# Reading an aromatic groove: a two-helix binder on Toll-like receptor 6

The target is Toll-like receptor 6 from Ostreidae, the oyster family. The site poses a mixed chemical problem. Its middle is greasy and aromatic, with Phe93, Tyr120 and Trp123 beside Val89, Ile111 and Ile121. Around these sit charged residues: Arg116, Asp117 and Lys119. A binder has to cover the rings with nonpolar side chains while placing its own charges opposite the right partners.

Target sequence: MHVSNSDEFRFDAFVSYTEEDYQLACITFYQALTSLGFKISLPDKDFLPGISKSEQLLQCIDQSRKVVIIVTESFLENGWNSYAVQMVVTHAFHNQRERSIIVVIKDDISIARLPRDLKYIWWSIVSIRWPDGNEDLNKFWEEIVAALRTD

The binder is a 69-residue miniprotein that meets this site with two helices. Helix 1 supplies Met19, Phe22, Phe23, Leu27 and Gln30; helix 2 supplies Leu57, Glu60, Leu61 and Glu64, among others.

Starting binder sequence: HRRRRRAAGADARARRRRMLMFFLFMLLAQLRKVLRRAENGGDPEVVRKEYDEVKELLEELVAEIAADQ

Modelled complex:
């Protein structure tokens, strides 16, 4: 008998990203973490016809222990992403789980340019910068893994 | 019906007000941390930069709260 209470969350993390960053999110980030054994949800990858994006977003957030938001210049240019951040932050507020939010920042983006709900809680959430072309990738992945394993 | 829409709108506004108060609490908590760092001998240039960032966000949030009456 191997029923475990550790199955409380279907996913270790849900990853919110903008479609322009598909390669970064669905290939690079997803493959790295799943190769390490993490269960990762990507709503656009798991999309089912007949279910709204809003319902899938809420479902994935609720079923995930952590929420990773990949913020890039492209992410900031799409109003859907502002809505998605609002849903993530609202869910975290109602469950007192602000520390479940992990922001990965690519590009040089100031706090003032972040989506509104995110910038107001900035100092209480985990943020990790994506390394540029010559920086230590191993350190980046170690920080990501540590953030995913912290309750 | 229109009654259900009004009740949904009122509930949404109440949730928004609670979220705005939550954001205010978070920014005030951060401001307190910055001021403690100043009291504890933190680098004045770093402390001033952090203070200015939090203050700017607080002013933005207060304006949003005032507009939401």
């Amino acid at each position: 008998m191997h029923v475990s209470n550790s199955d409380e969350f279907r996913f270790d993390a849900f990853v919110s990203y903008t479609e322009e960053d598909y390669q970064l999110a669905c290939i690079t980030f997803y493959q790295a973490l799943t190769s390490l054994g993490f269960k990762i949800s990507l709503p656009d990858k798991d999309f089912l016809p007949g279910i709204s994006k809003s319902e899938q977003l809420l479902q994935c957030i609720d079923q995930s222990r952590k929420v990773v938001i990949i913020v890039t210049e492209s992410f900031l240019e799409n109003g859907w992403n502002s809505y998605a951040v609002q849903m993530v932050v609202t869910h975290a507020f109602h469950n007192q789980r602000e520390r479940s939010i992990i922001v990965v920042i690519k590009d040089d983006i100031s706090i003032a340019r972040l989506p509104r709900d995110l910038k107001y809680i900035w100092w209480s959430i985990v943020s990790i910068r994506w390394p540029d072309g010559n920086e230590d990738l191993n350190k980046f992945w170690e920080e990501i893994v540590a953030a995913l394993r912290t309750d | 019906h229109r009654r259900r829409r009004r009740a949904a709108g009122a509930d949404a506004r109440a949730r928004r007000r609670r979220m705005l108060m939550f954001f205010l609490f978070m920014l005030l908590a951060q401001l307190r941390k910055v001021l403690r760092r100043a009291e504890n001998g933190g680098d004045p240039e770093v402390v001033r930069k952090e203070y200015d960032e939090v203050k700017e966000l607080l002013e933005e949030l207060v304006a949003e709260i005032a507009a939401d009456q």

Every structure and every binding outcome below is computed; none has been measured. Each candidate is compared with the current lead, which at first is the starting design.

## M19R + L57P

On helix 1, the binder's Met19 packs against the target's Thr90 and Phe93. On helix 2, Leu57 packs against Lys119 and Trp123. This candidate makes the first arginine and the second proline. Does M19R + L57P improve binding, or is it a liability?

Prediction: Neither; it's neutral, and the starting design stays the current lead.

Arg19 keeps Phe93 but loses Thr90, while Pro57 keeps both old partners and adds Tyr120. Losses and gains may roughly cancel, though the pair cannot show what either swap does alone.

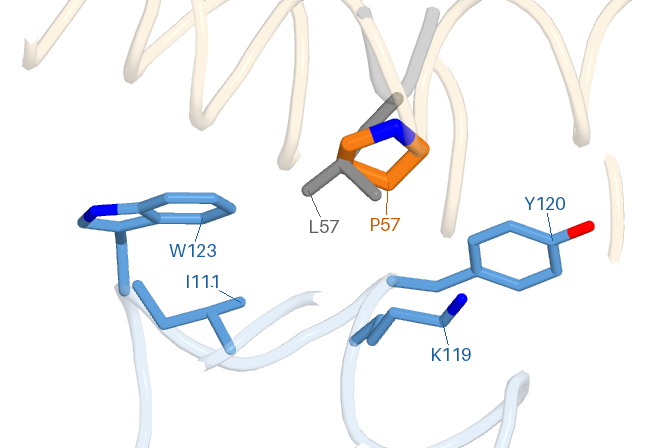
The L57P swap, with the old side chain in gray, the new one in orange and the target's Ile111, Lys119, Tyr120 and Trp123 in blue. The close-ups each come from a single predicted structure, whose polar contacts are dashed; the discussion ignores those that don't recur across predictions.

## F23T

Phe23 sits mid-helix 1 and touches the target's Val89, Asp117, Tyr120 and Ile121. The swap puts a small, polar threonine there. What is the expected binding outcome of F23T?

Prediction: Probably much diminished binding. The lead is unchanged.

The model finds no reliable placement for this candidate, so there are no new contacts to read. A likely reason is that threonine is too small and too polar to replace an aromatic ring among these neighbors.

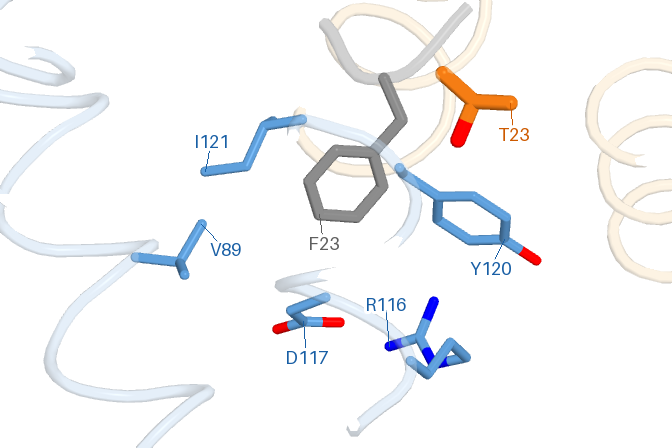
The F23T variant laid onto the earlier design's pose, near the target's Val89, Arg116, Asp117, Tyr120 and Ile121.

## L27I

Leu27, one turn further along helix 1, packs against Tyr120 and Trp123. Isoleucine has the same size and greasiness but a different shape. Is the L27I variant a stronger binder than the current lead?

Prediction: No, much weaker. The lead stands.

Again the candidate has no trustworthy pose. Since size and polarity barely change, the shape of the side chain probably matters here, but no contacts are available to confirm it.

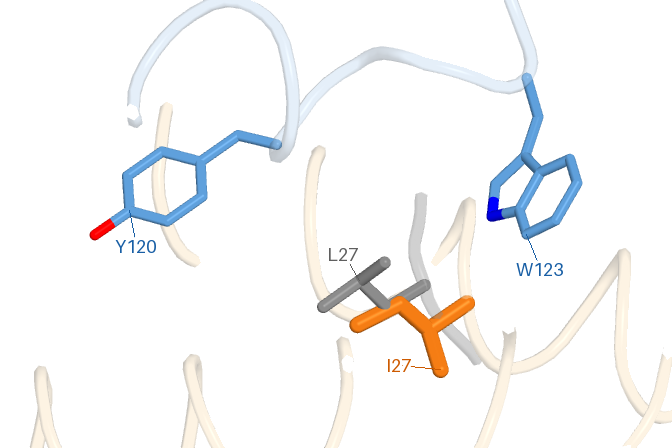
The L27I swap beside the target's Tyr120 and Trp123.

## E64D

Glu64 on helix 2 packs on the target's Arg116, forms a salt bridge with it, and hydrogen-bonds to Tyr120. Aspartate carries the same charge on a shorter side chain. Does the E64D variant bind the target less well than the current lead?

Prediction: No, it binds better. E64D is carried forward as the new lead.

Asp64 keeps the salt bridge and the hydrogen bond. Elsewhere, the binder's Arg16 gains a salt bridge with Asp117, while Phe22 loses Ile121. The added charge pairing may account for the gain.

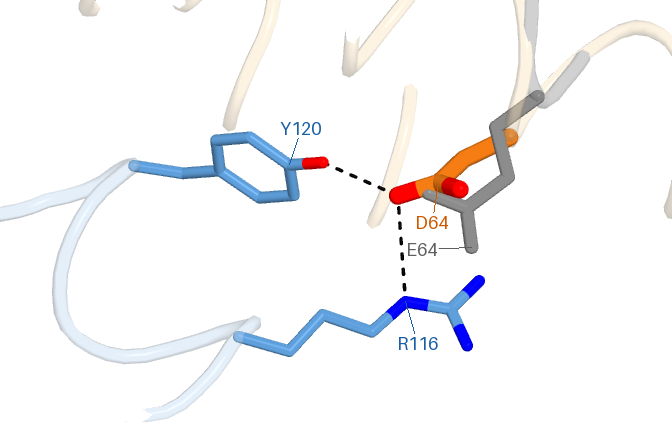
The E64D swap beside the target's Arg116 and Tyr120.

## F23Y + L27I

This candidate returns to two helix 1 positions. Phe23 still touches Val89, Asp117, Tyr120 and Ile121, and Leu27 still packs on Tyr120 and Trp123. Tyrosine keeps the ring and adds a hydroxyl; isoleucine reshapes the second side chain. Up, down, or flat: binding after F23Y + L27I?

Prediction: Down. The E64D lead stays.

Tyr23 keeps every old contact and gains a hydrogen bond to Asp117. Ile27 keeps Tyr120 but loses Trp123, and Arg15 lets go of His94. The lost Trp123 contact is a plausible cause, though the pair does not isolate it.

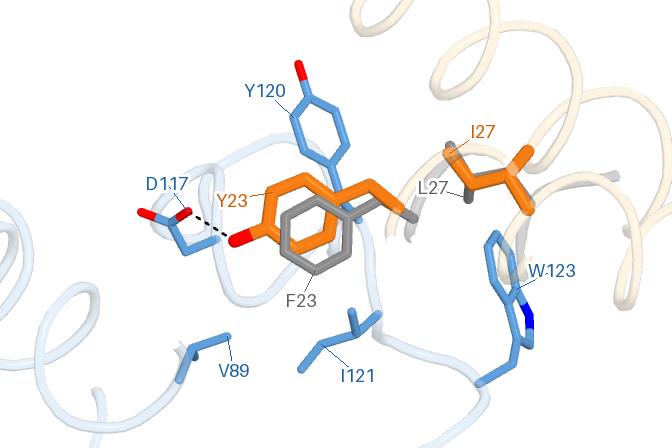
The F23Y and L27I swaps near the target's Val89, Asp117, Tyr120, Ile121 and Trp123.

## F22K + L27I

Phe22 packs against the target's Phe93 and Glu98; Leu27 has the contacts just described. Lysine brings a positive charge to the first position, and isoleucine appears again at the second. Does F22K + L27I improve binding, or is it a liability?

Prediction: It's a serious liability. Nothing is carried forward.

No dependable pose emerges. Lysine could in principle pair with Glu98, but it also puts a charge where a ring had covered Phe93, which probably hurts. How much of the loss belongs to each swap stays open.

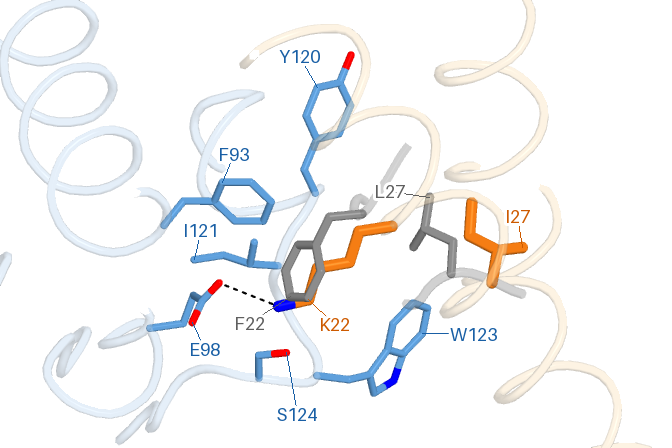
The F22K and L27I swaps near the target's Phe93, Glu98, Tyr120, Ile121, Trp123 and Ser124.

## M19Q + E56D

Met19 packs against Thr90 and Phe93, whereas Glu56 on helix 2 has no lasting contact with the target. Glutamine is polar but uncharged; aspartate merely shortens the acid. What is the expected binding outcome of M19Q + E56D?

Prediction: Probably diminished binding. The lead is unchanged.

Gln19 holds on to Phe93 but drops Thr90, and Asp56 touches nothing, as before. Trading a greasy side chain for a polar one at position 19 is the likelier cause, though the two swaps were not separated.

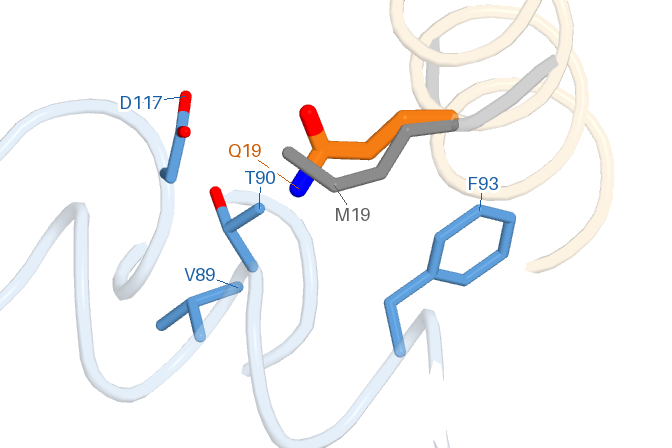
The M19Q swap near the target's Val89, Thr90, Phe93 and Asp117.

## E53L + L61I

Both swaps lie on helix 2. Glu53 only grazes the target's Ile111 and Trp123, while Leu61 packs on Tyr120. Leucine makes the first position greasy; isoleucine keeps the second so. Is the E53L + L61I variant a stronger binder than the current lead?

Prediction: No, equivalent. The E64D lead remains.

Leu53 now packs on Ile111, Ala112 and Trp123, and Ile61 keeps Tyr120. But Leu27 loses Tyr120, Phe22 loses Glu98, and Asp64 comes near the like-charged Asp117. These costs may offset the new greasy contacts.

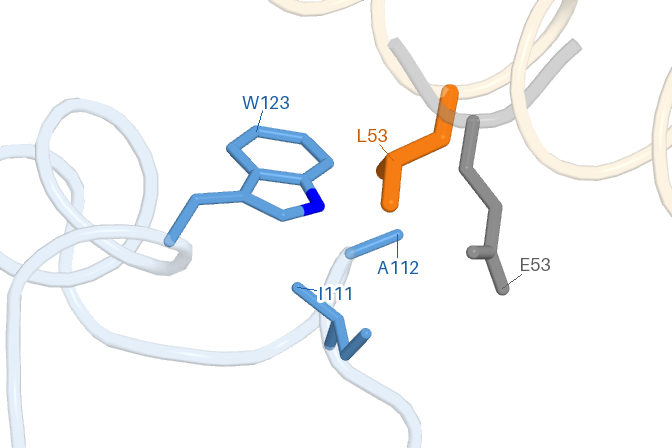
The E53L swap beside the target's Ile111, Ala112 and Trp123.

## L57I

Leu57 packs on Lys119 and Trp123. This swap changes the side chain's shape while leaving its size and greasiness alone. Does the L57I variant bind the target less well than the current lead?

Prediction: No, it binds better. L57I joins E64D in the new lead.

Ile57 keeps both partners and adds Tyr120, which the binder's Leu20 now also reaches. Phe22 loses Glu98 and Phe23 loses Asp117. The extra nonpolar cover on Tyr120 probably helps.

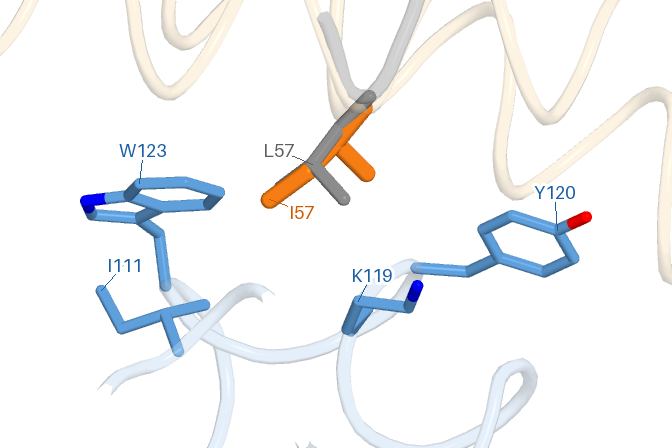
The L57I swap beside the target's Ile111, Lys119, Tyr120 and Trp123.

## M19L

In the current lead, Met19 packs on Val89, Thr90 and Phe93. Leucine is similarly greasy but branched. Up, down, or flat: binding after M19L?

Prediction: Flat. Met19 stays in the lead.

Leu19 keeps Thr90 and Phe93 but loses Val89, while Phe23 and Met26 both pick up Phe93. One nonpolar side chain seems able to stand in for the other here.

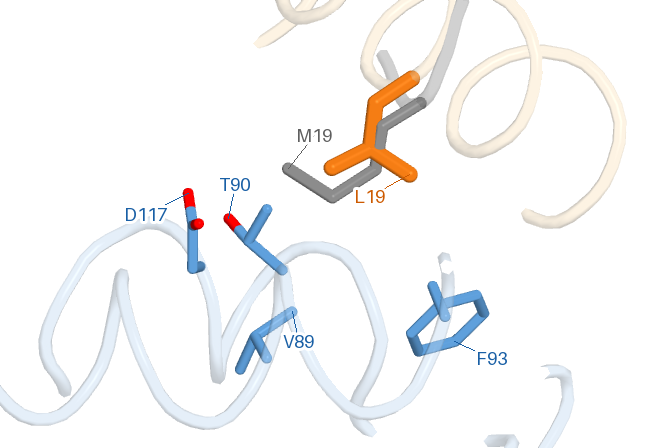
The M19L swap near the target's Val89, Thr90, Phe93 and Asp117.

## D64E

This swap restores the original residue at position 64. Asp64 packs on Arg116 and Tyr120, with a salt bridge to the first and a hydrogen bond to the second. Does D64E improve binding, or is it a liability?

Prediction: Neither; it's neutral. The lead keeps Asp64.

Glu64 retains the salt bridge and hydrogen bond but not the close packing. The shared negative charge probably explains the tie. Why the earlier advantage of aspartate does not reappear in this background is not clear from the contacts.

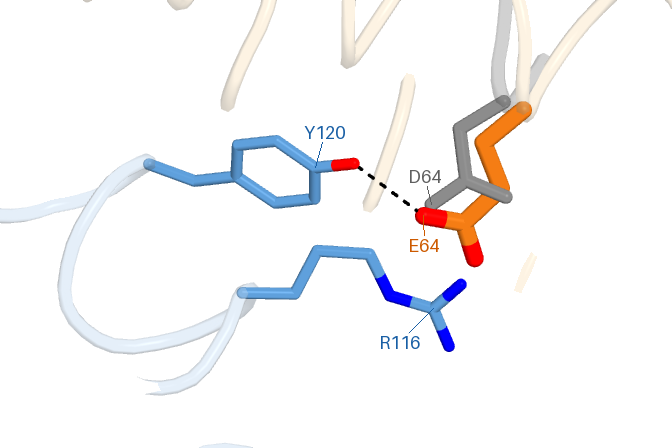
The D64E swap beside the target's Arg116 and Tyr120.

## L61N

Leu61 packs on Tyr120. Asparagine is close to it in size but polar. What is the expected binding outcome of L61N?

Prediction: Probably much diminished binding. The lead does not change.

The model cannot place this candidate with confidence. A polar amide is likely a poor replacement for a greasy side chain against the tyrosine ring.

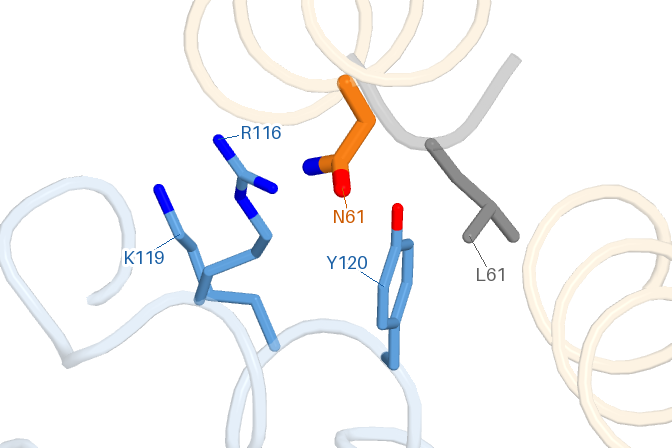
The L61N swap near the target's Arg116, Lys119 and Tyr120.

## M19E + M26K

Met19 packs on Val89, Thr90 and Phe93; Met26, also on helix 1, makes only marginal contact with Ser124. Here both methionines become charged, one negative and one positive. Is the M19E + M26K variant a stronger binder than the current lead?

Prediction: No, much weaker. The lead holds.

No usable pose results. A negative charge in the greasy surroundings of position 19 is a likely problem, but the lysine may contribute too.

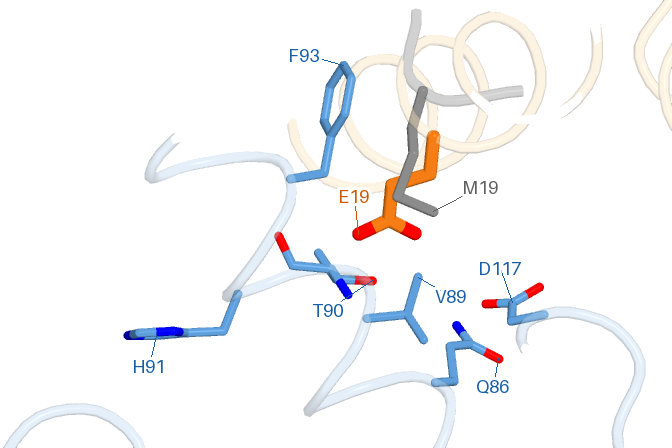
The M19E variant laid onto the earlier design's pose, near the target's Gln86, Val89, Thr90, His91, Phe93 and Asp117.

## L27F

In the current lead, Leu27 packs on Trp123. Phenylalanine offers a larger, aromatic side chain. Does the L27F variant bind the target less well than the current lead?

Prediction: Yes, much less well. Leu27 is retained.

Yet Phe27 touches Tyr120, Trp122 and Trp123, and the backbone of Glu60 gains a hydrogen bond to Tyr120. Ile57 loses Trp123. These contacts do not explain so large a drop; the bulkier ring may simply fit poorly.

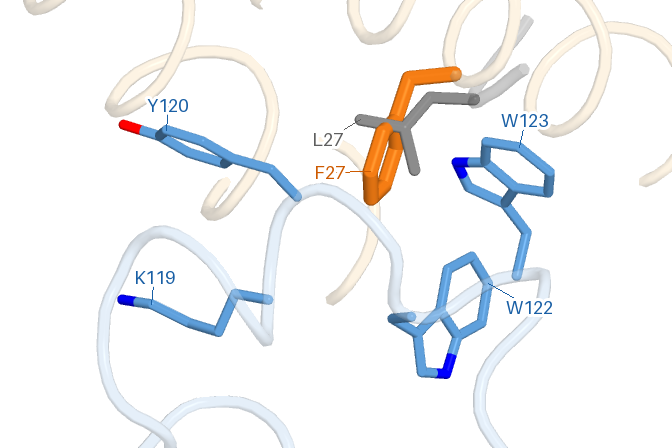
The L27F swap near the target's Lys119, Tyr120, Trp122 and Trp123.

## R16Q + L61F

Arg16 on helix 1 forms a salt bridge with the target's Asp117, and Leu61 packs on Tyr120. Glutamine removes the charge; phenylalanine enlarges the greasy group. Up, down, or flat: binding after R16Q + L61F?

Prediction: Down, sharply. Neither swap is kept.

There is no reliable pose to inspect. Losing the charge opposite Asp117 is one plausible cause and the bulk of Phe61 another; this candidate cannot tell them apart.

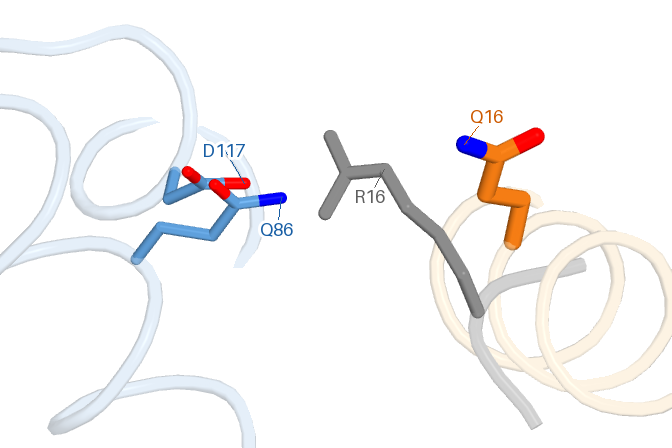
The R16Q swap beside the target's Gln86 and Asp117.

## Q30T

Gln30, toward the end of helix 1, packs on Trp123. Threonine is smaller but still polar and uncharged. Does Q30T improve binding, or is it a liability?

Prediction: Neither; it's neutral. The lead keeps Gln30.

Thr30 still packs on Trp123, so the smaller side chain probably preserves enough of the contact.

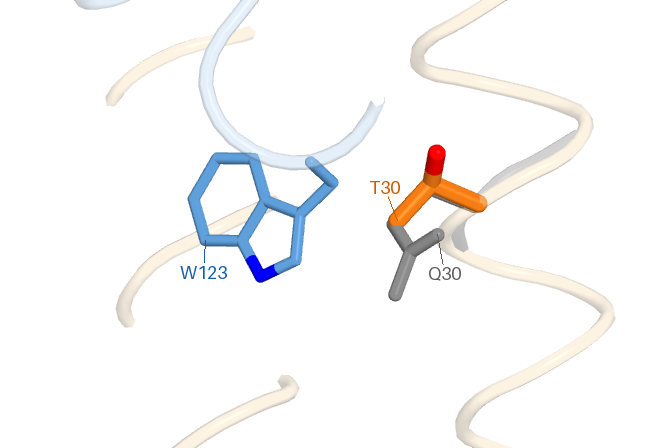
The Q30T swap beside the target's Trp123.

## R5A + E53L

Arg5, near the start of the binder, has no steady contact with the target. Glu53 again only grazes Ile111 and Trp123. Alanine removes a charge at the first position, and leucine makes the second greasy. What is the expected binding outcome of R5A + E53L?

Prediction: Probably improved binding. Both swaps enter the lead alongside L57I and E64D.

Leu53 packs on Ile111, Ala112 and Trp123, and Phe23 gains Phe93, while Asp64 loses its packing on Arg116. Ala5 still touches nothing. The new nonpolar contacts are the likelier source of the gain, but R5A was never tested alone.

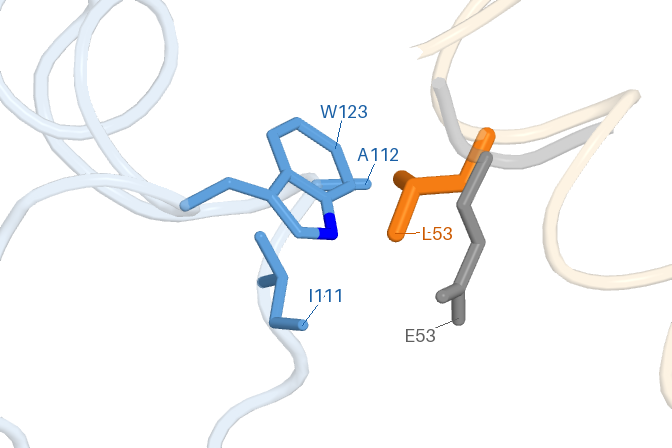
The E53L swap beside the target's Ile111, Ala112 and Trp123.

## The final design

The last lead is the overall best, carrying R5A, E53L, L57I and E64D. It is predicted to bind far better than the starting design.

Final binder sequence: HRRRARAAGADARARRRRMLMFFLFMLLAQLRKVLRRAENGGDPEVVRKEYDLVKEILEELVADIAADQ

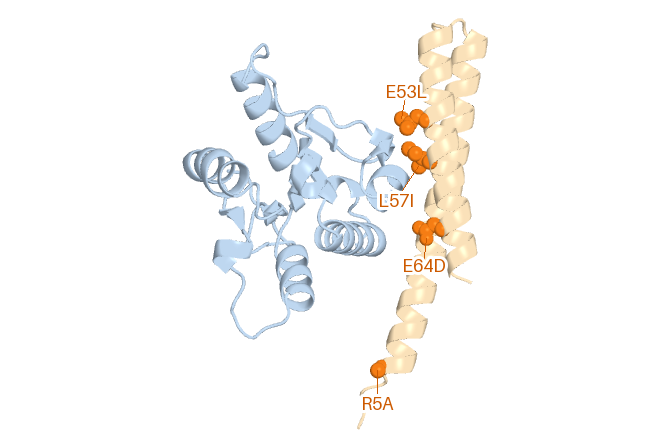
The whole final complex, with the target in pale blue, the binder in pale orange and the side chains that differ from the start as orange spheres.

## What this target wants from a binder

The predictions favor a greasy core with charges at its edge. On helix 1, position 23 wants an aromatic ring: threonine is predicted to do far worse, and tyrosine was tried only alongside L27I. Position 27 wants leucine specifically, since isoleucine and phenylalanine both fare much worse alone. Phe22 covers Phe93 and looks worth keeping, although its lysine swap was never isolated.

Position 19 accepts methionine or leucine equally. Polar or charged replacements there came only in pairs: those with glutamine and glutamate lost ground, while the one with arginine broke even. Position 30 tolerates either glutamine or threonine against Trp123.

On helix 2, position 57 favors isoleucine over leucine; proline was tried only in a neutral pair. Position 61 needs a nonpolar side chain against Tyr120, and asparagine is a poor choice; isoleucine appeared in a neutral pair, phenylalanine in a much weaker one. Leucine at 53 builds contacts with Ile111, Ala112 and Trp123, but it came with a gain in only one of its two pairings.

For the charged rim, the predictions favor an acid at 64 facing Arg116 and Tyr120, with aspartate better than glutamate in one background and equal in another. Arg16 opposite Asp117 and Glu60 opposite Lys119 are sensible to keep, though neither was tested alone. Above all, avoid placing polar groups where the binder's greasy side chains cover the target's rings, and do not assume that more contacts mean better predicted binding.